# Reading the interface between a minibinder and a DUF1540 protein

The surface our binder covers is mostly loops, with a few strand residues among them. It mixes aromatic and aliphatic side chains with polar and charged ones, and it belongs to a DUF1540 domain-containing protein from Bacillota.

The target: MMQCIVVHYMANIVCSVTNCYFNKREGCTAPALNVEGEKAEESRFTCCDTFIEQKPGVRSSVHEPKADTHIQCKAVKCTYNDSEICGASRIVVNGKNAQHPEETCCSTFKD

The starting minibinder, 88 residues long: NLIPLSPEEIAAVGEQMLQYLVNGRDSDAVFLAMKYGRVLSADDFVDLVVLFKFAVYRYELENGPSDLLRRSRPAAEEIVRRFREAKQ

Computed backbone of the complex, before any changes:
């Protein structure tokens, strides 16, 4: 069995979705990110599947934003996508006041 | 009382849940999620859910589409509900 352990791509995340559990100061505290959009040909058809709405009475994460985060991304038409791993050094996630992941998107998407 | 785990330890729990599901041991995966749902802080448990989901997506990259997230959903929803009710 061949185990190809290659350098894992990690990206900085800038995120305007300030009502996400993982959002602190427009950074992301999540330990990893999943971006959906297998058939996406535009940013608006991608979404951050890691999004969790910060509802009243639920505090945000106590962790600090990560400098770099592993991002798996199904948006294979994106020029930064390398076998469902994001190779960009930074991504921008938008979707202010989202209540569901589908109301967020990766604005860095580029086909 | 709550047990602090390192990020690496939390990822390992997520991977173990994945392996149970892959091997058709759904009840063992659910039991593991319920066990850690009772002893992890809310933040660490949310991280566990994220890391488990990430592991499933990595598995699907190598093996094709699966029903693993659907099979795990009832346990995740029950644990979140119990956390919400017990802590609030």
């Amino acid at each position: 069995m061949m185990q190809c352990i290659v350098v894992h791509y990690m990206a900085n995340i800038v995120c305007s979705v300030t009502n996400c559990y993982f959002n602190k100061r427009e950074g992301c505290t999540a330990p990893a990110l999943n971006v959906e959009g297998e058939k996406a040909e535009e940013s608006r058809f991608t979404c951050c599947d890691t999004f969790i709405e910060q509802k009243p009475g639920v505090r945000s994460s106590v962790h600090e934003p990560k400098a770099d985060t592993h991002i798996q991304c199904k948006a294979v038409k994106c020029t930064y996508n390398d076998s469902e791993i994001c190779g960009a050094s930074r991504i921008v996630v938008n979707g202010k006041n989202a209540q569901h992941p589908e109301e967020t998107c990766c604005s860095t998407f580029k086909d | 009382n709550l047990i602090p785990l390192s990020p690496e330890e939390i990822a390992a729990v997520g991977e173990q849940m994945l392996q149970y599901l892959v091997n058709g041991r759904d009840s063992d995966a659910v039991f593991l999620a319920m066990k850690y749902g009772r002893v992890l802080s809310a933040d660490d448990f949310v991280d566990l859910v994220v890391l488990f989901k990430f592991a499933v997506y990595r598995y699907e990259l190598e093996n094709g589409p699966s029903d693993l997230l659907r099979r795990s959903r009832p346990a995740a929803e029950e644990i979140v509900r119990r956390f919400r009710e017990a802590k609030q």

Every structure and binding effect here is computed rather than measured. Each candidate is built on, and compared with, the parent sequence, meaning the best design so far.

## p.Leu61Arg

So if I introduce p.Leu61Arg, does binding go down? No, predicted binding goes up sharply. Leu61, in the binder's third helix, rests against target Glu84. Arginine keeps that contact, reaches target Ile85 and hydrogen-bonds to target Gln72, so a long chain with a polar tip seems to suit the spot. We carry it forward.

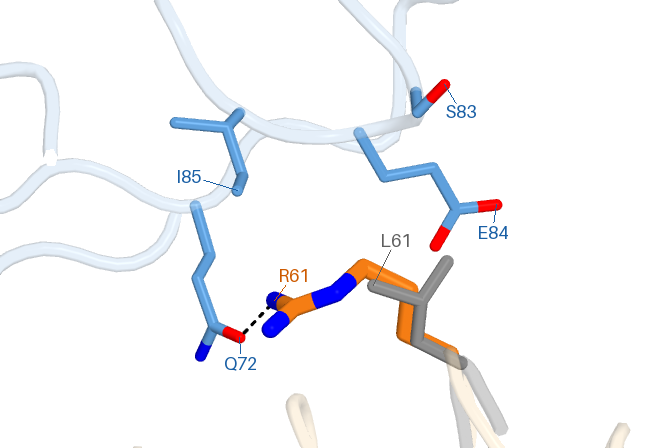
The p.Leu61Arg site, with the old side chain gray, the new one orange, and target Gln72, Glu84 and Ile85 blue. Only one of the repeated predictions is pictured each time, with dashes for its possible hydrogen bonds; the text goes by what most predictions agree on, which may be fewer bonds.

## p.Asp43Ala, p.Asp44Asn and p.Asp47Ala

Would p.Asp43Ala, p.Asp44Asn and p.Asp47Ala disrupt binding? Yes, severely, in the prediction. These helix 3 acids differ: Asp43 bonds to target Tyr21, Arg59 and the Val62 backbone, Asp47 hydrogen-bonds to target His63, and Asp44 only grazes it. Losing polar bonds is a plausible cause, but the candidate cannot be reliably placed on the target.

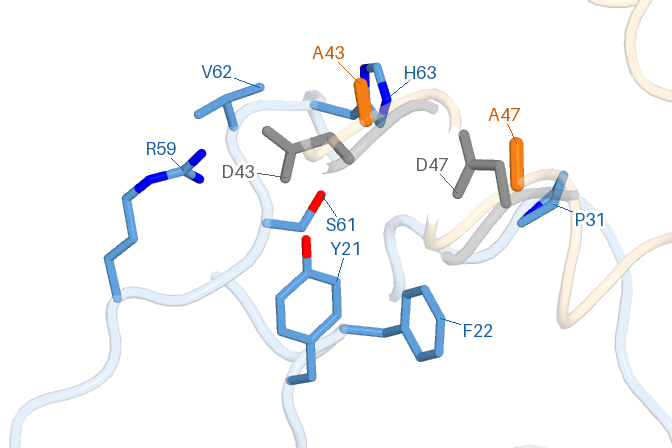
Mutations p.Asp43Ala and p.Asp47Ala, laid onto the parent's pose near target Tyr21, Arg59 and His63.

## p.Asp43Trp, p.Phe54Leu and p.Arg84Leu

Does the candidate with p.Asp43Trp, p.Phe54Leu and p.Arg84Leu hold on more tightly? Seemingly not; its modelled grip loosens greatly. The binder gives up Asp43's carboxylate and the Phe54 ring that lies against target Ala32 and His70, while its Arg84 has little contact to lose. No dependable arrangement emerges, and we cannot apportion blame.

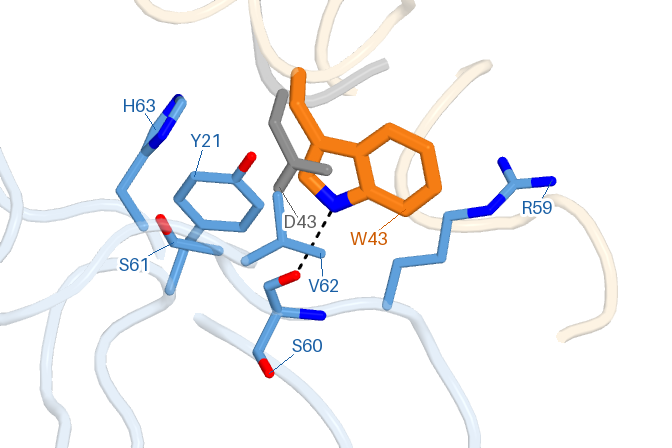
Mutation p.Asp43Trp beside target Tyr21, Arg59 and Val62.

## p.Asp47Met

True or false: with p.Asp47Met, the binder no longer binds as well as the parent sequence? False; it is predicted to bind about as well. Methionine stays against target Pro31 and replaces the hydrogen bond to target His63 with packing, suggesting that this bond is dispensable. The parent sequence stands.

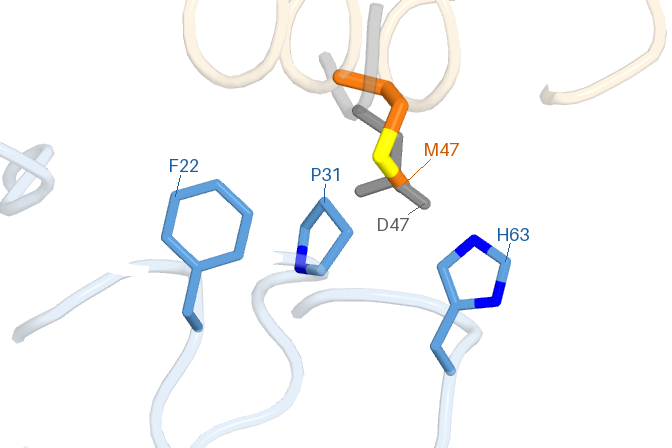
Mutation p.Asp47Met with target Phe22, Pro31 and His63.

## p.Tyr57Met, p.Glu60Ala and p.Arg84Lys

Do p.Tyr57Met, p.Glu60Ala and p.Arg84Lys make this binder stickier? No, far less sticky, by computation. In helix 3, Met57 still touches target Asn34 and Lys74 but lacks the hydroxyl for hydrogen bonds to target Glu36 and Asp49. Ala60 forfeits the salt bridge to target Lys74, and binder Lys84 finds no lasting partner. The polar losses probably matter, though none is isolated.

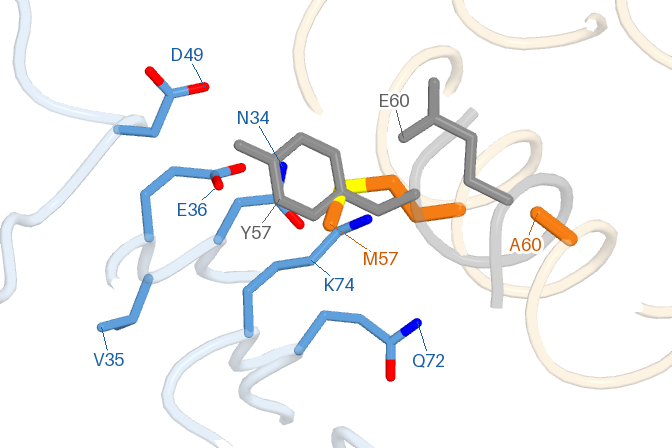
Mutations p.Tyr57Met and p.Glu60Ala facing target Glu36, Asp49 and Lys74.

## p.Asp43Ile

Does p.Asp43Ile undermine what the parent sequence already does well? Yes, it weakens predicted binding. Isoleucine leans on target Val62 and His63, but a hydrocarbon cannot reproduce aspartate's hydrogen bonds or its salt bridge to target Arg59. Packing appears a poor substitute here.

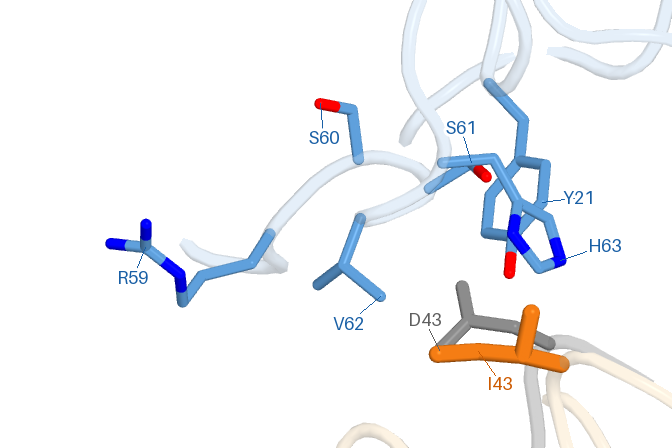
Mutation p.Asp43Ile among target Tyr21, Arg59, Val62 and His63.

## p.Ala42Ile, p.Val50Leu and p.Phe54Trp

If I introduce p.Ala42Ile, p.Val50Leu and p.Phe54Trp, does binding go down? Yes, computed binding drops steeply. Binder Ile42 remains peripheral, Leu50 adds target Ala30, and Trp54 reaches target Ile85. Yet the binder shifts, parting its Val46 from target Tyr21 and its Lys53 from target Asp49. The combined bulk may unseat helix 3.

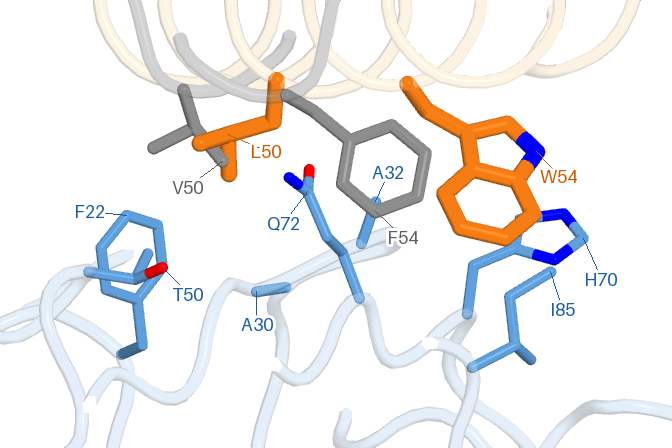
Mutations p.Phe54Trp and p.Val50Leu against target Phe22, Ala30, Ala32 and Ile85.

## p.Phe54Ser

Would p.Phe54Ser disrupt binding? Yes, binding is expected to weaken. Serine keeps the backbone hydrogen bond to target Gln72 and bonds to it through the side chain too, but the ring's packing against target Ala32, Leu33 and His70 disappears. The new bond apparently fails to repay that loss.

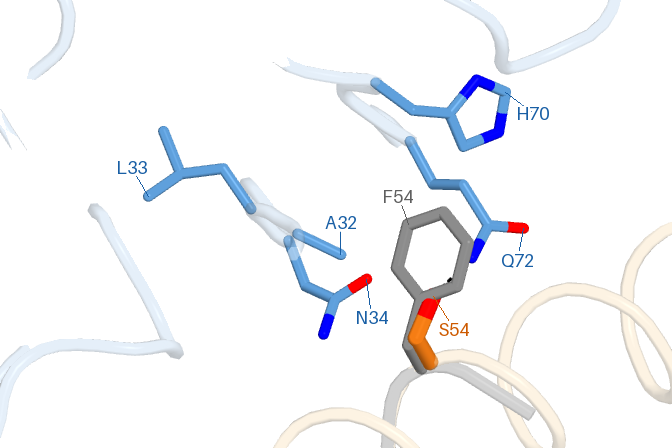
Mutation p.Phe54Ser near target Ala32, His70 and Gln72.

## p.Arg84Tyr

Does the p.Arg84Tyr candidate hold the target more tightly? Seemingly yes, as modelled. Arg84, in binder helix 4, merely brushes a target loop. Tyrosine lies against that loop's Lys55 and Val58 and hydrogen-bonds to its Glu53 backbone, while binder Phe83 also meets target Val58. A ring may settle more readily than a positive charge beside that lysine. The mutation joins the parent sequence.

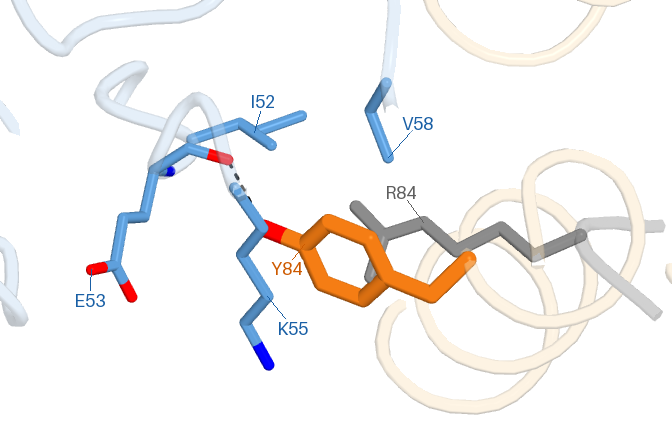
Mutation p.Arg84Tyr alongside target Glu53, Lys55 and Val58.

## p.Phe54Thr

True or false: with p.Phe54Thr, the binder falls behind the parent sequence? False; it is predicted to bind better. Threonine gives up target His70 but retains contact with target Ala32 and the backbone bond to target Gln72, and it hydrogen-bonds to target Asn34. In helix 4, Arg73 gains salt bridges to target Asp49 and Glu102, and Val80 meets target Ile52.

Threonine's methyl group may preserve packing that serine misses, although serine's test uses a different parent sequence. We keep threonine.

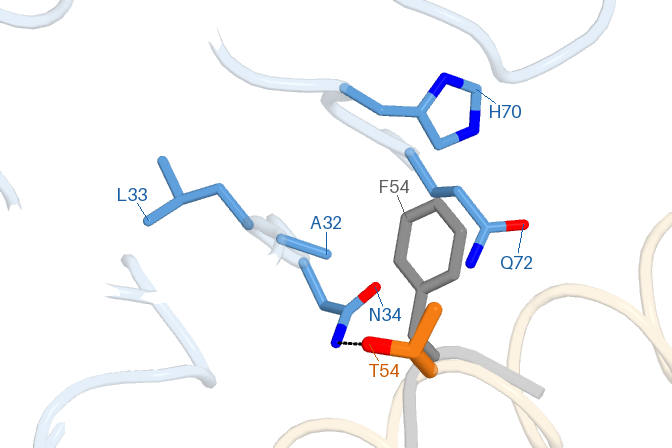
Mutation p.Phe54Thr with target Ala32, Asn34 and Gln72.

## p.Leu69Arg

Does p.Leu69Arg make this binder stickier? No, about equally sticky in the model. Leucine, in helix 4, hardly reaches the target, whereas arginine pairs with target Glu36 and Glu38. However, it also approaches positively charged target Lys74, and binder Arg73 loses its salt bridges. Gains and costs may cancel, and the parent sequence is unchanged.

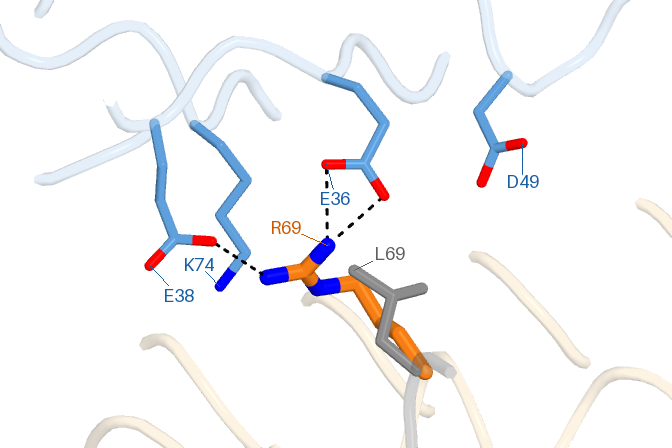
Mutation p.Leu69Arg facing target Glu36, Glu38 and Lys74.

## p.Asp43Trp, p.Lys53Tyr and p.Tyr57Asp

Do p.Asp43Trp, p.Lys53Tyr and p.Tyr57Asp undermine the parent sequence? Yes, predicted binding suffers badly. With no trustworthy structure, we reason from the old contacts. The binder's Lys53 and Tyr57 both engage target Asp49, so removing a positive charge and adding a negative one could turn attraction into repulsion. Binder Asp43's carboxylate goes too.

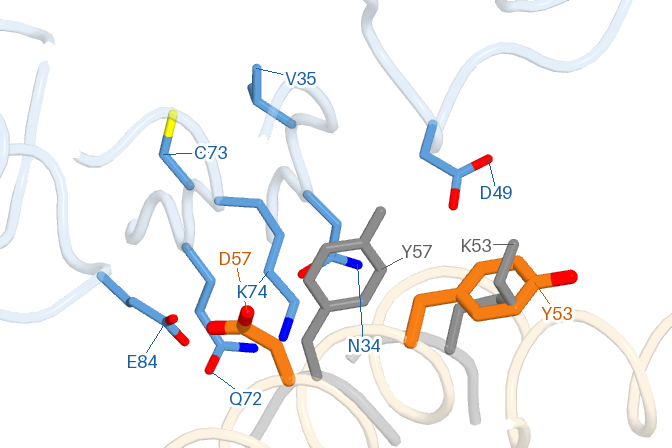
Mutations p.Tyr57Asp and p.Lys53Tyr, laid onto the parent's pose near target Asn34, Asp49 and Lys74.

## p.Val46Tyr, p.Val50Tyr and p.Leu51Phe

So if I introduce p.Val46Tyr, p.Val50Tyr and p.Leu51Phe, does binding fall? Yes, it is predicted to fall a long way. The original helix 3 side chains together cover target Tyr21, Phe22, Pro31 and Thr50. Aromatic replacements may overcrowd this patch, but the candidate's placement is too uncertain to confirm it.

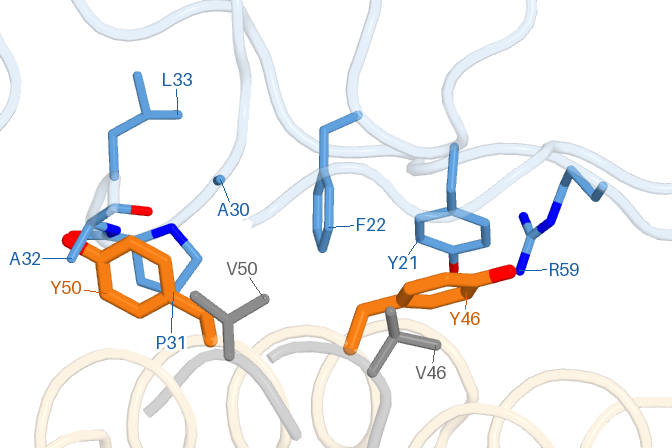
Mutations p.Val50Tyr and p.Val46Tyr, laid onto the parent's pose near target Tyr21, Phe22 and Pro31.

## p.Arg73Met

Would p.Arg73Met disrupt binding? Yes, modelled binding is heavily disrupted. Uncharged methionine loses the salt bridges to target Asp49 and Glu102 and makes no stable contact instead. Binder Val80 also leaves target Ile52, which suggests that the arginine helps hold helix 4 against the target.

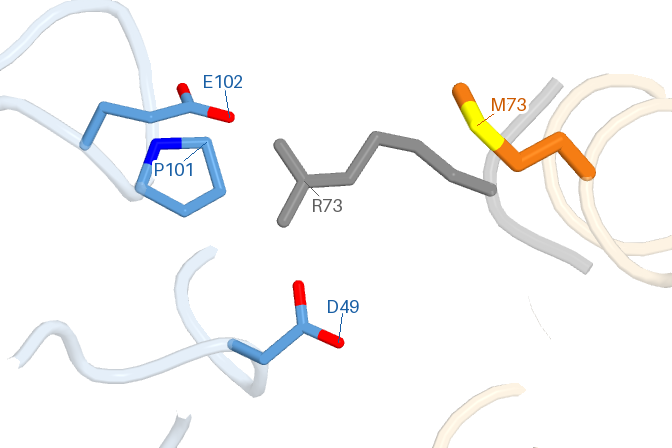
Mutation p.Arg73Met beside target Asp49 and Glu102.

## p.Lys53Arg

Does the p.Lys53Arg candidate hold on more tightly? Seemingly not; its computed grip stays similar. Either side chain forms a salt bridge with target Asp49, so the charge probably matters more than its carrier. Lysine stays.

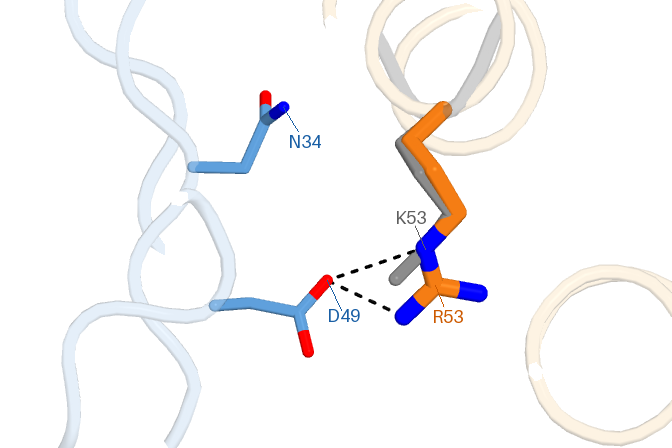
Mutation p.Lys53Arg with target Asn34 and Asp49.

## p.Tyr84Trp

True or false: with p.Tyr84Trp, the binder no longer matches the parent sequence? False; expected binding is about the same. Tryptophan keeps the packing against target Lys55 and Val58 and adds target Tyr21, but loses the hydrogen bond to target Glu53. It looks like an even trade, and tyrosine remains.

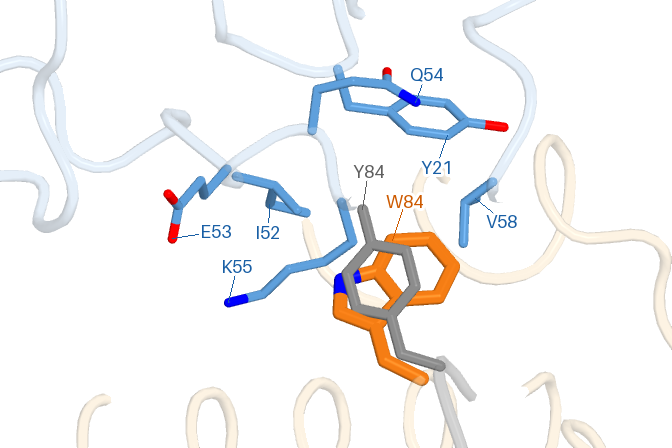
Mutation p.Tyr84Trp among target Tyr21, Glu53, Lys55 and Val58.

## p.Asp43Leu

Does p.Asp43Leu make this binder stickier? No, less sticky, according to the prediction. Leucine touches target His63 but loses the hydrogen bonds to target Tyr21 and Val62, and the distant salt bridges of binder Arg73 vanish too. As with isoleucine, a nonpolar side chain seems ill suited to this site.

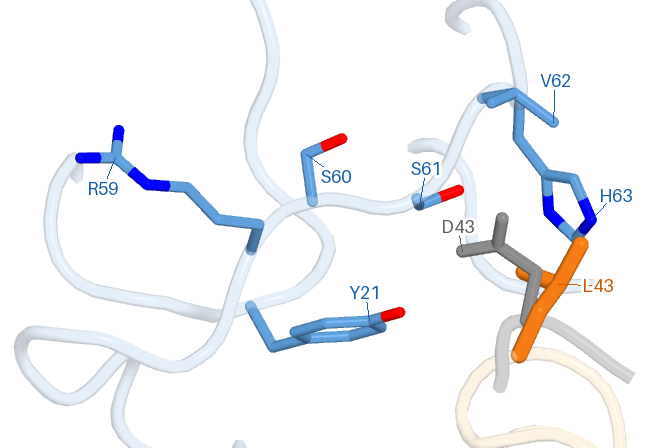
Mutation p.Asp43Leu near target Tyr21, Val62 and His63.

## p.Lys53Arg, p.Thr54Ser and p.Tyr84Trp

Do p.Lys53Arg, p.Thr54Ser and p.Tyr84Trp undermine what the parent sequence does well? Yes, computed binding declines. Arg53 still pairs with target Asp49, but binder Arg73 no longer does. Ser54 loses target Ala32, and Trp84 lacks the bond to target Glu53. Because the other two mutations are each neutral alone, suspicion falls on serine, though a combined effect is possible.

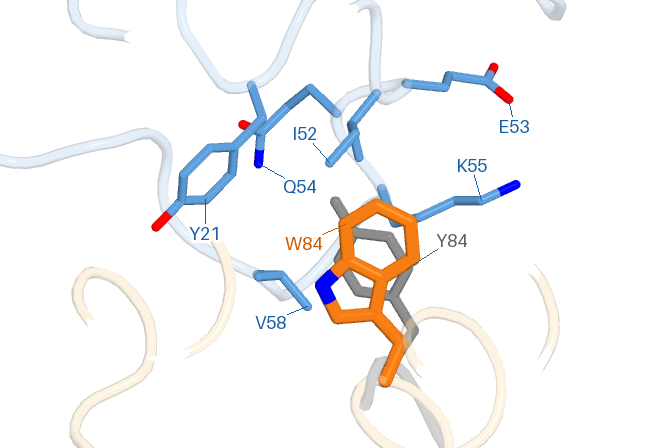
Mutation p.Tyr84Trp alongside target Glu53, Lys55 and Val58.

## p.Val46Leu, p.Leu69Arg and p.Lys87Asn

If I introduce p.Val46Leu, p.Leu69Arg and p.Lys87Asn, does binding go down? No, predicted binding goes up. Leu46 keeps target Tyr21 and Phe22 and extends to target Ile52. Arg69 again pairs with target Glu36 and Glu38, now with binder Arg73's bridges intact, although binder Glu60 loses its bridge to target Lys74. Binder position 87 stays at the fringe. The added packing may help, but no candidate isolates it. We keep all three.

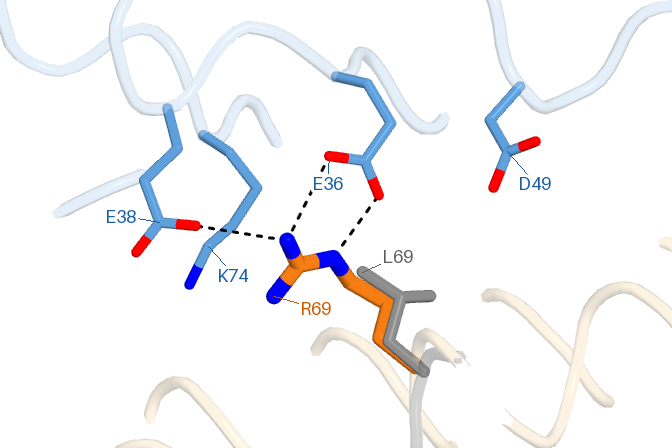
Mutation p.Leu69Arg beside target Glu36, Glu38 and Lys74.

## What this target asks of a binder

The best design of the series carries p.Val46Leu, p.Phe54Thr, p.Leu61Arg, p.Leu69Arg, p.Arg84Tyr and p.Lys87Asn. Its interface is modelled with confidence, and it is predicted to bind far better than the start.

Its sequence: NLIPLSPEEIAAVGEQMLQYLVNGRDSDAVFLAMKYGRVLSADDFLDLVVLFKTAVYRYERENGPSDLRRRSRPAAEEIVRRFYEANQ

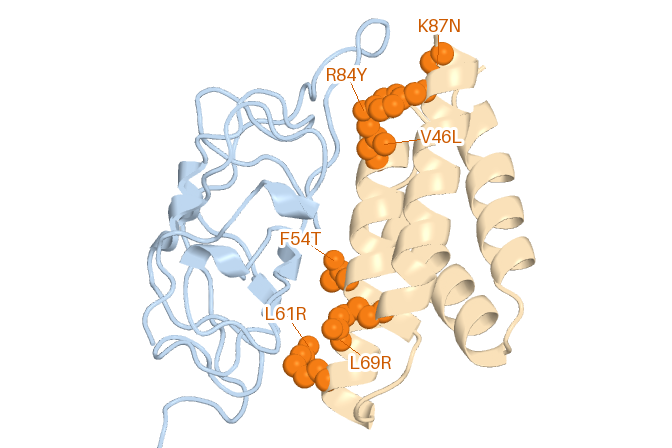
The whole final complex, with the target pale blue, the binder pale orange and side chains that differ from the start as orange spheres.

Along binder helix 3, the predictions favor aspartate at 43 for hydrogen bonds, and moderately sized aliphatic residues at 46, 50 and 51 over target Tyr21, Phe22 and Pro31. They favor a positive charge at 53 and tyrosine at 57 beside target Asp49, though evidence against replacing these comes from combined mutations. Threonine at 54 and arginine at 61 each unite packing with hydrogen bonding, while 47 tolerates methionine.

Along binder helix 4, they favor arginine at 73 for target Asp49 and Glu102, and an aromatic ring at 84 against target Lys55 and Val58. Arginine at 69 fits, but offers no clear predicted gain alone.

The changes to avoid in the binder, on these predictions, are a hydrophobic residue at 43, serine at 54, stripping target Asp49 of its partners, and enlarging several helix 3 side chains at once.